Scientist: A tyrosine near the C-terminus of our target, a bacterial STAS domain-containing protein, sits between loops of the starting nanobody.

The target sequence is: MNKPVECHIRVDPPWLMINPVGYFAEALGKKLTESVKAVNLQGLKYVIFDFSEAPVVNSNGLAALIDICENLQDTHHLEIGFCKMSNLVLEAFQIAGMNQVGTLFATVEEAKAYFGS

The starting nanobody is: QVQLQESGGGLVQAGGSLRLSCAASGTSLSIYNVGWYRQAPGKEREFVATIDRRDRTDYADSVKGRFTISRDNAKNTVYLQMNSLKPEDTAVYYCAVTLFAGTRNEEYYDYWGQGTQVTVSS

This is the structural model for those sequences.
């Protein structure tokens, strides 16, 4: 039986914190899209994704992630950070050029320091 | 395979200047953040400076105001301009690359150069 996918979101202005949980494929991508659309973005400047509980991504999940991030940047002017990626996710992100979509960080703390400076 | 080669080290009198270069091959430095570290004999390797792929910089307190890191992606090279050199700056200087922005933690750096010796005489 497949594990359920979740997308935990915490709004802490100026931060939008997103913690996807599970296999980052089509189902989690759809969950993420729906979850982000429900968020009031007023007062937010930064989005931080914490991948500590999403250790694997496939092309469908990655396409969904890219689409969401580009919308947040282009339409809402939010800066994007990706944190705590597994080696597999990091490799997929490198191949996909995700460093042009957002900034890669080892830790959430370093991302907050980078953006808050 | 990513390869990094430092150059520009040497012997210089206190108060002098040197410019170190870190040339990359096997990859484009435009996808990496670059750091400089140094190690004096008998001491632990220490952070000196970083530049991320968006040209944001960070410096150790001991070198701030004297050292400047810069990048030339067309030459696939990063530089460390070292001014007002002091004997305590004597060390082997290493460049290294990471995909992560904003980190001083050397464990996140994936590829390292062989180092170049800088010696500052009093």
């Amino acid at each position: 039986m497949n594990k359920p996918v979740e997308c935990h979101i915490r709004v802490d202005p100026p931060w939008l914190m997103i913690n996807p949980v599970g296999y980052f494929a089509e189902a989690l991508g759809k969950k993420l899209t729906e979850s982000v659309k429900a968020v009031n973005l007023q007062g937010l400047k930064y989005v931080i994704f914490d991948f500590s509980e999403a250790p694997v991504v496939n092309s469908n999940g990655l396409a969904a992630l890219i689409d969401i991030c580009e919308n947040l940047q282009d339409t809402h002017h939010l800066e994007i950070g990706f944190c705590k990626m597994s080696n597999l996710v990091l490799e997929a992100f490198q191949i996909a050029g995700m460093n042009q979509v957002g900034t890669l960080f080892a830790t959430v703390e370093e991302a907050k320091a980078y953006f808050g400076s | 395979q990513v390869q990094l080669q430092e150059s520009g080290g040497g012997l210089v009198q206190a108060g002098g200047s040197l410019r170190l270069s870190c040339a990359a091959s096997g990859t484009s430095l435009s996808i990496y953040n670059v750091g400089w570290y140094r190690q004096a004999p008998g001491k632990e390797r220490e952070f000196v400076a970083t530049i991320d792929r968006r040209d944001r910089t960070d410096y150790a307190d001991s070198v701030k105001g004297r050292f400047t890191i810069s990048r030339d992606n067309a030459k696939n090279t990063v530089y460390l301009q070292m001014n007002s050199l002091k004997p305590e700056d004597t060390a082997v200087y290493y460049c290294a690359v990471t995909l992560f922005a904003g980190t001083r933690n050397e464990e996140y750096y994936d590829y390292w150069g062989q180092g170049t010796q800088v010696t500052v005489s009093s």

What else makes up the site?

Colleague: That tyrosine is Tyr114, numbering each chain sequentially rather than by an antibody scheme. The target also offers a strand from Thr103 to Phe105, the adjoining Ala106, and helical residues including Leu90, Gln94, Asn99 and Glu110. All structures and binding changes here are computed, with no measurement to confirm them.

Scientist: Taking that nanobody as the current lead, does R54N+G102M cost us any binding?

Colleague: Yes, a large loss is predicted. In CDR2, Arg54 hydrogen-bonds to the target's Thr103 and Asn99 backbone, while the shorter asparagine bonds to Tyr114 instead. In CDR3, Met102 rests against Tyr114, which glycine only grazes, and the binder's Ala101 loses that contact. Either edit could be responsible.

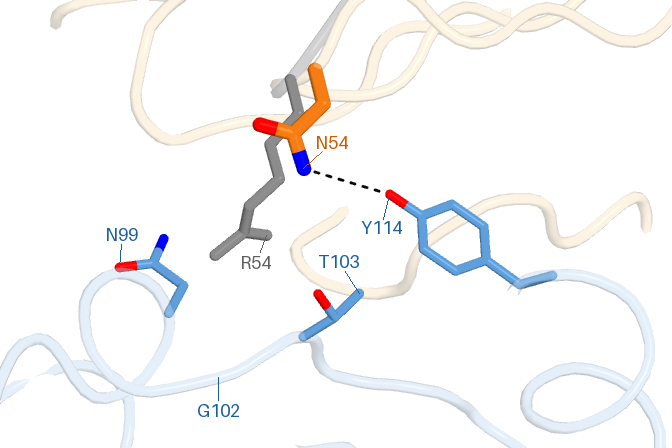
R54N near the target's Asn99, Thr103 and Tyr114, with the old side chain gray, the new one orange and target residues blue. Throughout, dashed lines are the polar contacts of just the one model drawn; the discussion ignores those that don't recur across predictions.

Scientist: What would you expect R54Y+F100L to do?

Colleague: Probably weaken binding greatly. Tyrosine gives up Arg54's hydrogen bonds. In CDR3, Phe100 lies against the target's Leu90, Leu104, Phe105 and Ala106, and the smaller leucine misses Leu90. A new bond from the binder's Tyr32 to the target's Gln94 apparently cannot compensate.

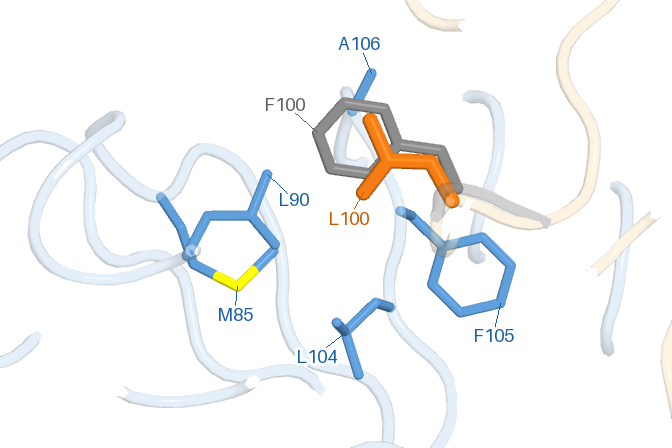
F100L with the target's Leu90, Leu104, Phe105 and Ala106.

Scientist: Would R54H+R56K help or hurt?

Colleague: Neither, by prediction, so the current lead stays. Histidine also loses Arg54's bonds. Nearby in CDR2, lysine keeps Arg56's packing and backbone hydrogen bond with the target's Tyr114, and adds a bond to Ser117. A gain may be offsetting a loss.

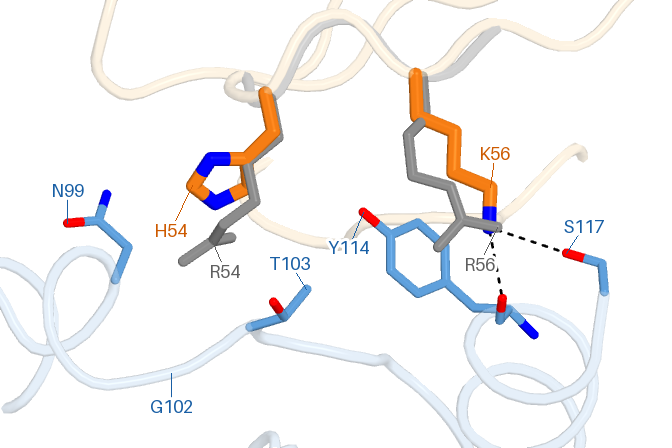
R54H and R56K near the target's Asn99, Thr103, Tyr114 and Ser117.

Scientist: Tell me whether I31N+R53M leaves binding better or worse.

Colleague: Better in the model, and this becomes the current lead. CDR1's Ile31 has a backbone hydrogen bond to the target's Asn99, which Asn31 hardly touches. CDR2's Met53 keeps Arg53's packing on Asn99 but not its bond to that residue's backbone. The contacts don't explain the gain.

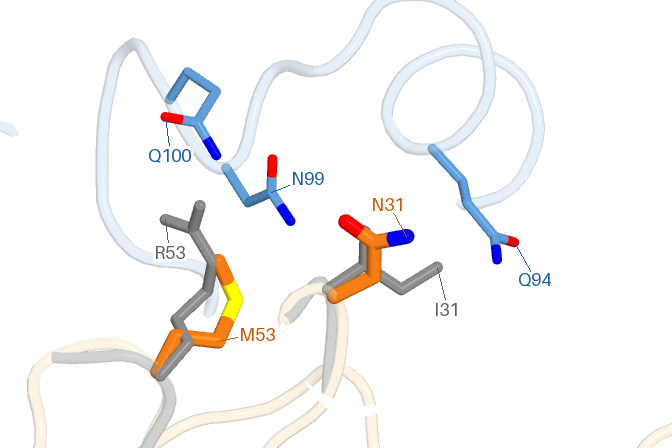
I31N and R53M beside the target's Gln94, Asn99 and Gln100.

Scientist: Is there a cost to R56N+Y108Q?

Colleague: Yes, predicted binding falls. Asn56 hydrogen-bonds to the target's Tyr114, but lacks arginine's packing and backbone bond there, perhaps for want of length. In CDR3, Gln108 touches the target's Ala106 as tyrosine does. The bond from the binder's Tyr32 to Gln94 appears here too.

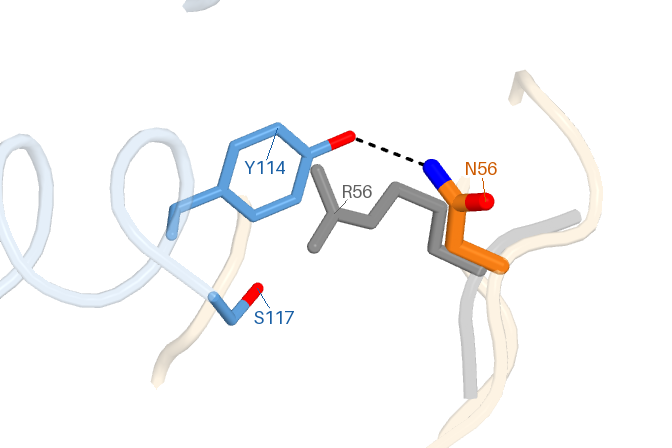
R56N with the target's Tyr114 and Ser117.

Scientist: What do you expect from L99I+G102N?

Colleague: Probably weaker binding. In CDR3, isoleucine meets the target's Leu90 and Gln94 just as leucine does. Asn102 adds packing on Tyr114 and a bond to the target's Glu110 backbone. Extra contacts don't account for a loss, though replacing glycine might strain the loop.

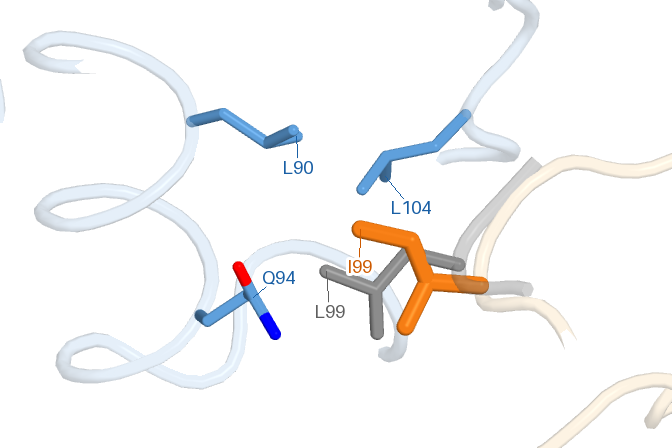
L99I with the target's Leu90, Gln94 and Leu104.

Scientist: Does N31I+F100L help or hurt?

Colleague: It is predicted to hurt. Restoring Ile31 brings back its backbone bond to the target's Asn99. However, Leu100 again misses the target's Leu90, and the binder's Ala101 slips off Tyr114. Looser CDR3 packing is plausible, but the reversion may contribute.

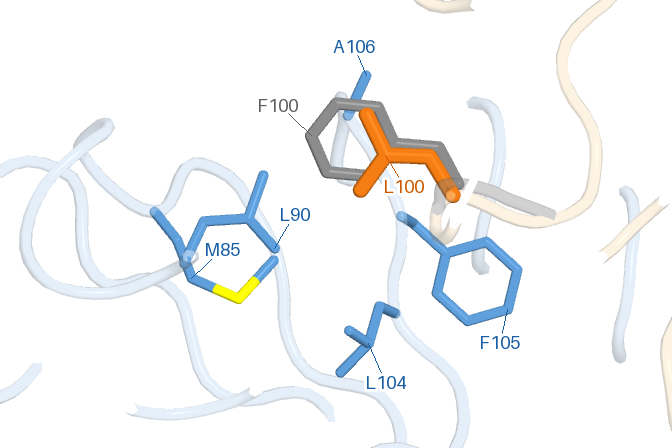
F100L among the target's Met85, Leu90, Leu104 and Phe105.

Scientist: Is binding better or worse with N31Y+G102V?

Colleague: Far worse, as computed. The binder's Asn31 only brushes the target's Asn99, and its Gly102 only brushes Glu110 and Tyr114. With both enlarged, the complex cannot be placed reliably, so crowding is only a guess.

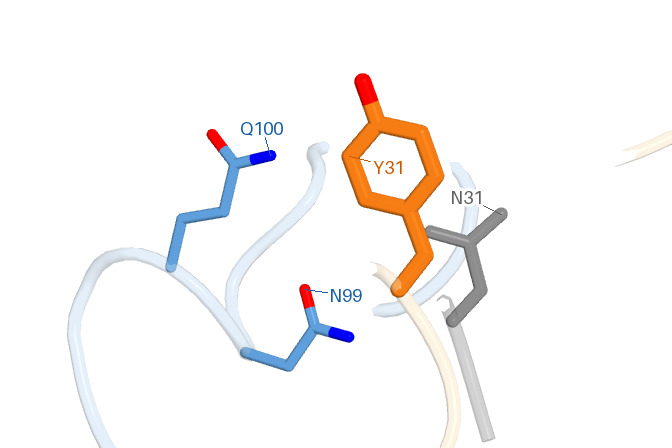
N31Y near the target's Asn99 and Gln100.

Scientist: Do we lose anything with R56L+L99Y?

Colleague: Yes, a great deal of predicted binding. Leu56 still leans on the target's Tyr114, but its hydrocarbon side chain cannot donate arginine's hydrogen bond. The bulkier Tyr99 keeps the target's Gln94 and loses Leu90. Both ends of the site give something up.

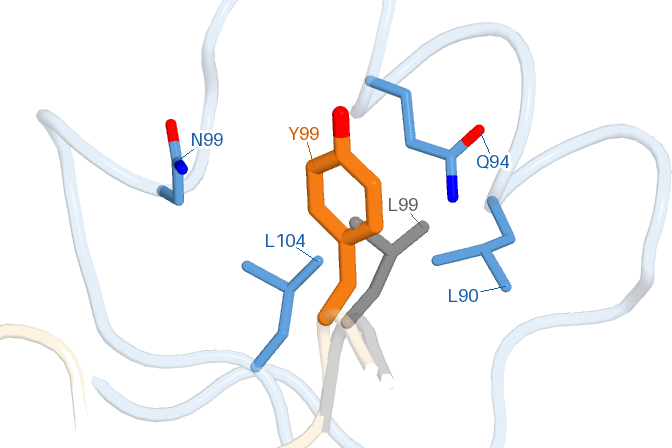
L99Y with the target's Leu90, Gln94, Asn99 and Leu104.

Scientist: What should R56P+R104H do to binding?

Colleague: Probably weaken it. Proline lacks arginine's reach and hydrogen-bond donors, and scarcely meets the target's Tyr114. CDR3 position 104 has no lasting target contact with either side chain, so I suspect the proline, even though the binder's Arg54 gains a bond to the target's Gly102 backbone.

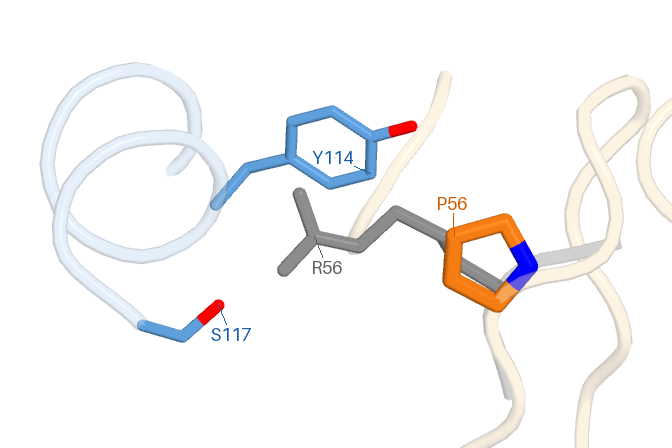
R56P beside the target's Tyr114 and Ser117.

Scientist: Would F100Y alone help or hurt?

Colleague: Neither, really, in the model, and the current lead stands. Tyrosine covers the target's Leu90, Leu104, Phe105 and Ala106 just as phenylalanine does. The shared ring seems to do the work, with the hydroxyl merely tolerated.

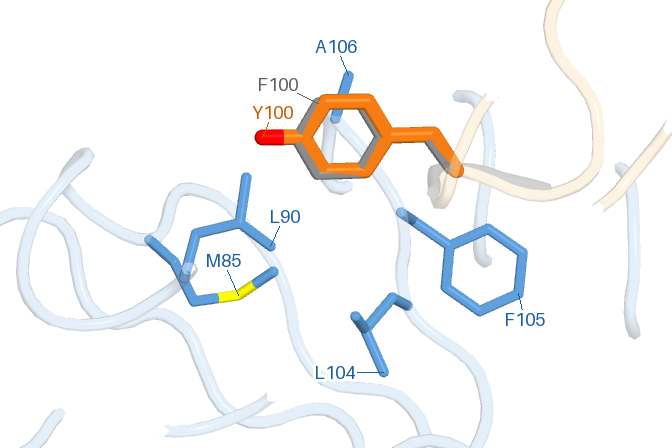
F100Y with the target's Leu90, Leu104, Phe105 and Ala106.

Scientist: Tell me where A101G+G102A leaves us.

Colleague: With far worse predicted binding. The binder's Ala101 pairs backbone to backbone with the target's Leu104 and nestles against Phe105 and Tyr114. This trial removes its methyl group and adds one to the neighboring glycine. No trustworthy arrangement emerges, so I can't say which contacts survive.

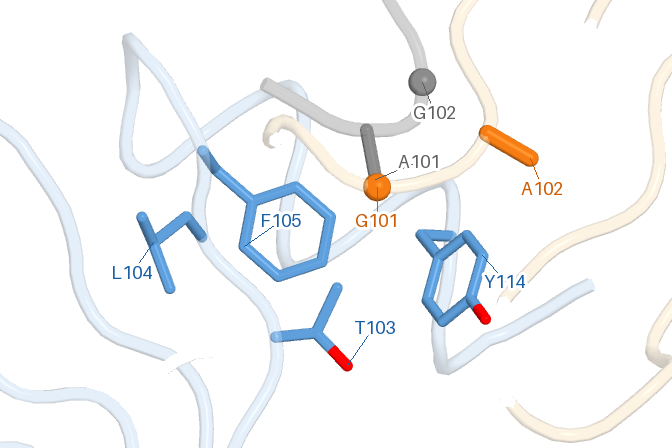
A101G and G102A near the target's Leu104, Phe105 and Tyr114.

Scientist: Does F100L+N105D cost us binding?

Colleague: Yes, a loss is predicted. This time Leu100 keeps all of phenylalanine's target partners, including Leu90, and the binder's Tyr32 bonds to Gln94. CDR3 position 105 makes no stable contact before or after. The contacts leave this unexplained, although leucine might fill the space less fully than a ring.

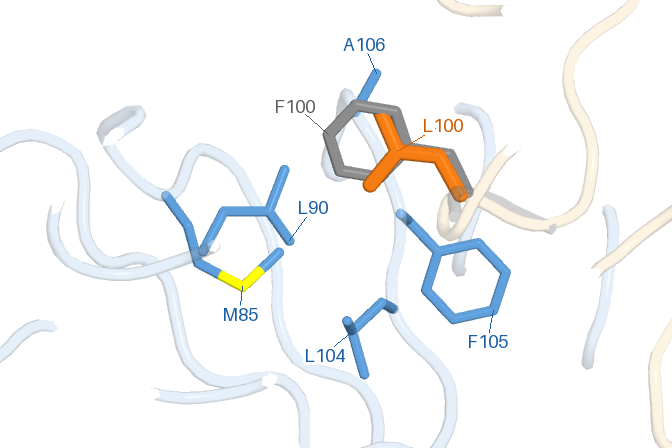
F100L beside the target's Leu90, Leu104, Phe105 and Ala106.

Scientist: What effect do you expect from R56K+E107K?

Colleague: Probably stronger binding, making this the current lead. Lys56 again preserves arginine's hold on the target's Tyr114 and adds a hydrogen bond to Ser117, now with Arg54 intact. CDR3 position 107 stays out of steady contact, but its charge reversal could act at a distance, so lysine at 56 can't take sole credit.

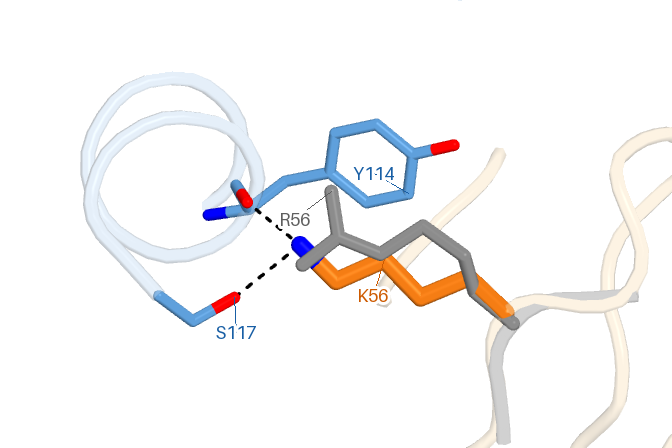
R56K with the target's Tyr114 and Ser117.

Scientist: Would F100N help or hurt?

Colleague: Hurt, the prediction says. Asparagine retains the target's Phe105 and Ala106 but loses Leu90 and Leu104, and the binder's Ala101 leaves Tyr114. As a lone edit, it suggests that a small polar side chain suits this hydrophobic patch poorly.

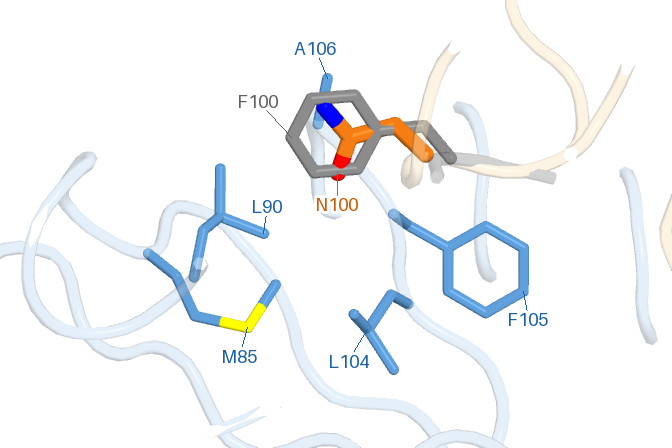
F100N with the target's Leu90, Leu104, Phe105 and Ala106.

Scientist: Does D52S leave binding better or worse?

Colleague: Better, as modelled, so it joins the current lead. In CDR2, serine both hydrogen-bonds to and packs against the target's Tyr114, as aspartate does. The contacts don't show why it gains, but a neutral hydroxyl may be cheaper to shield from water than a charged carboxylate.

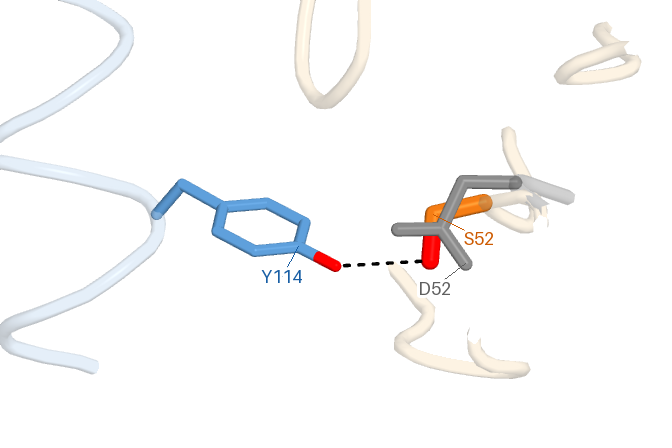
D52S beside the target's Tyr114.

Scientist: Is any binding lost with R54T+K56Y?

Colleague: Yes, the predicted loss is large. Thr54 trades arginine's bonds to the target's Asn99 backbone and Thr103 for a bond to Tyr114. Tyr56 packs against the target's Tyr114 and Ser117, as lysine does in the current lead, but drops the backbone hydrogen bond. Both long, positively charged donors go at once.

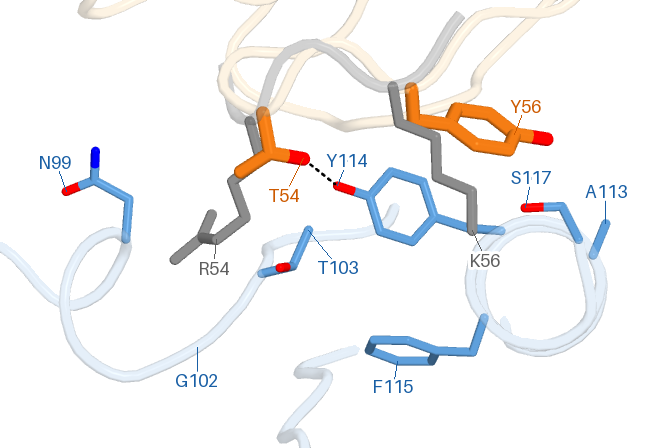
R54T and K56Y near the target's Asn99, Thr103, Tyr114 and Ser117.

Scientist: Which design comes out best overall?

Colleague: The one carrying I31N+D52S+R53M+R56K+E107K. It is predicted to bind far better than the start, and its interface is modelled with confidence.

Its sequence is: QVQLQESGGGLVQAGGSLRLSCAASGTSLSNYNVGWYRQAPGKEREFVATISMRDKTDYADSVKGRFTISRDNAKNTVYLQMNSLKPEDTAVYYCAVTLFAGTRNEKYYDYWGQGTQVTVSS

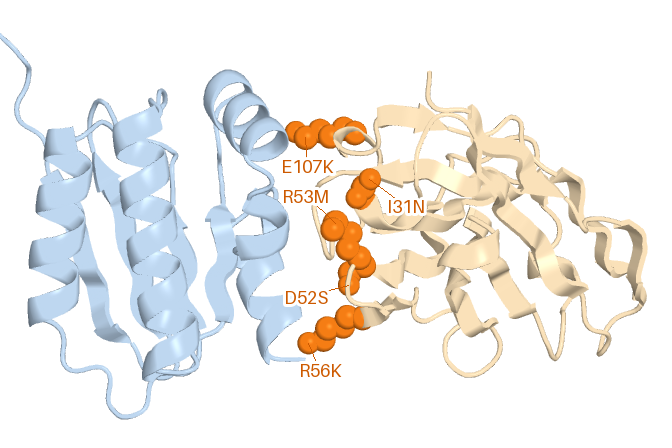
The whole final complex, with the target pale blue, the binder pale orange and side chains that differ from the start as orange spheres.

Scientist: So what does this target want from a binder?

Colleague: The predictions favor enclosing the target's Tyr114 with a small, neutral hydrogen-bonding residue at binder position 52, a long positive one at 56, and Ala101. Lysine at 56 reaches that tyrosine's backbone and touches Ser117. They also favor Arg54 bridging the target's Asn99 and Thr103, though histidine is tolerated alongside R56K.

In CDR3, they favor an aromatic ring at 100 over the target's Leu90, Leu104, Phe105 and Ala106, flanked by Leu99 and by Ala101 with its backbone pairing to the strand. The binder's Thr103 bonds to the target's Glu110, and its Tyr108 rests on Ala106. Asn31 with Met53 is favored as a pair, and Lys107 only in company with Lys56.

The predictions argue against a small polar residue at 100 and, less directly, against leucine there, short or uncharged side chains at 54 and 56, and any side chain on the binder's Gly102. Those latter cautions rest on paired edits, so the blame may be shared.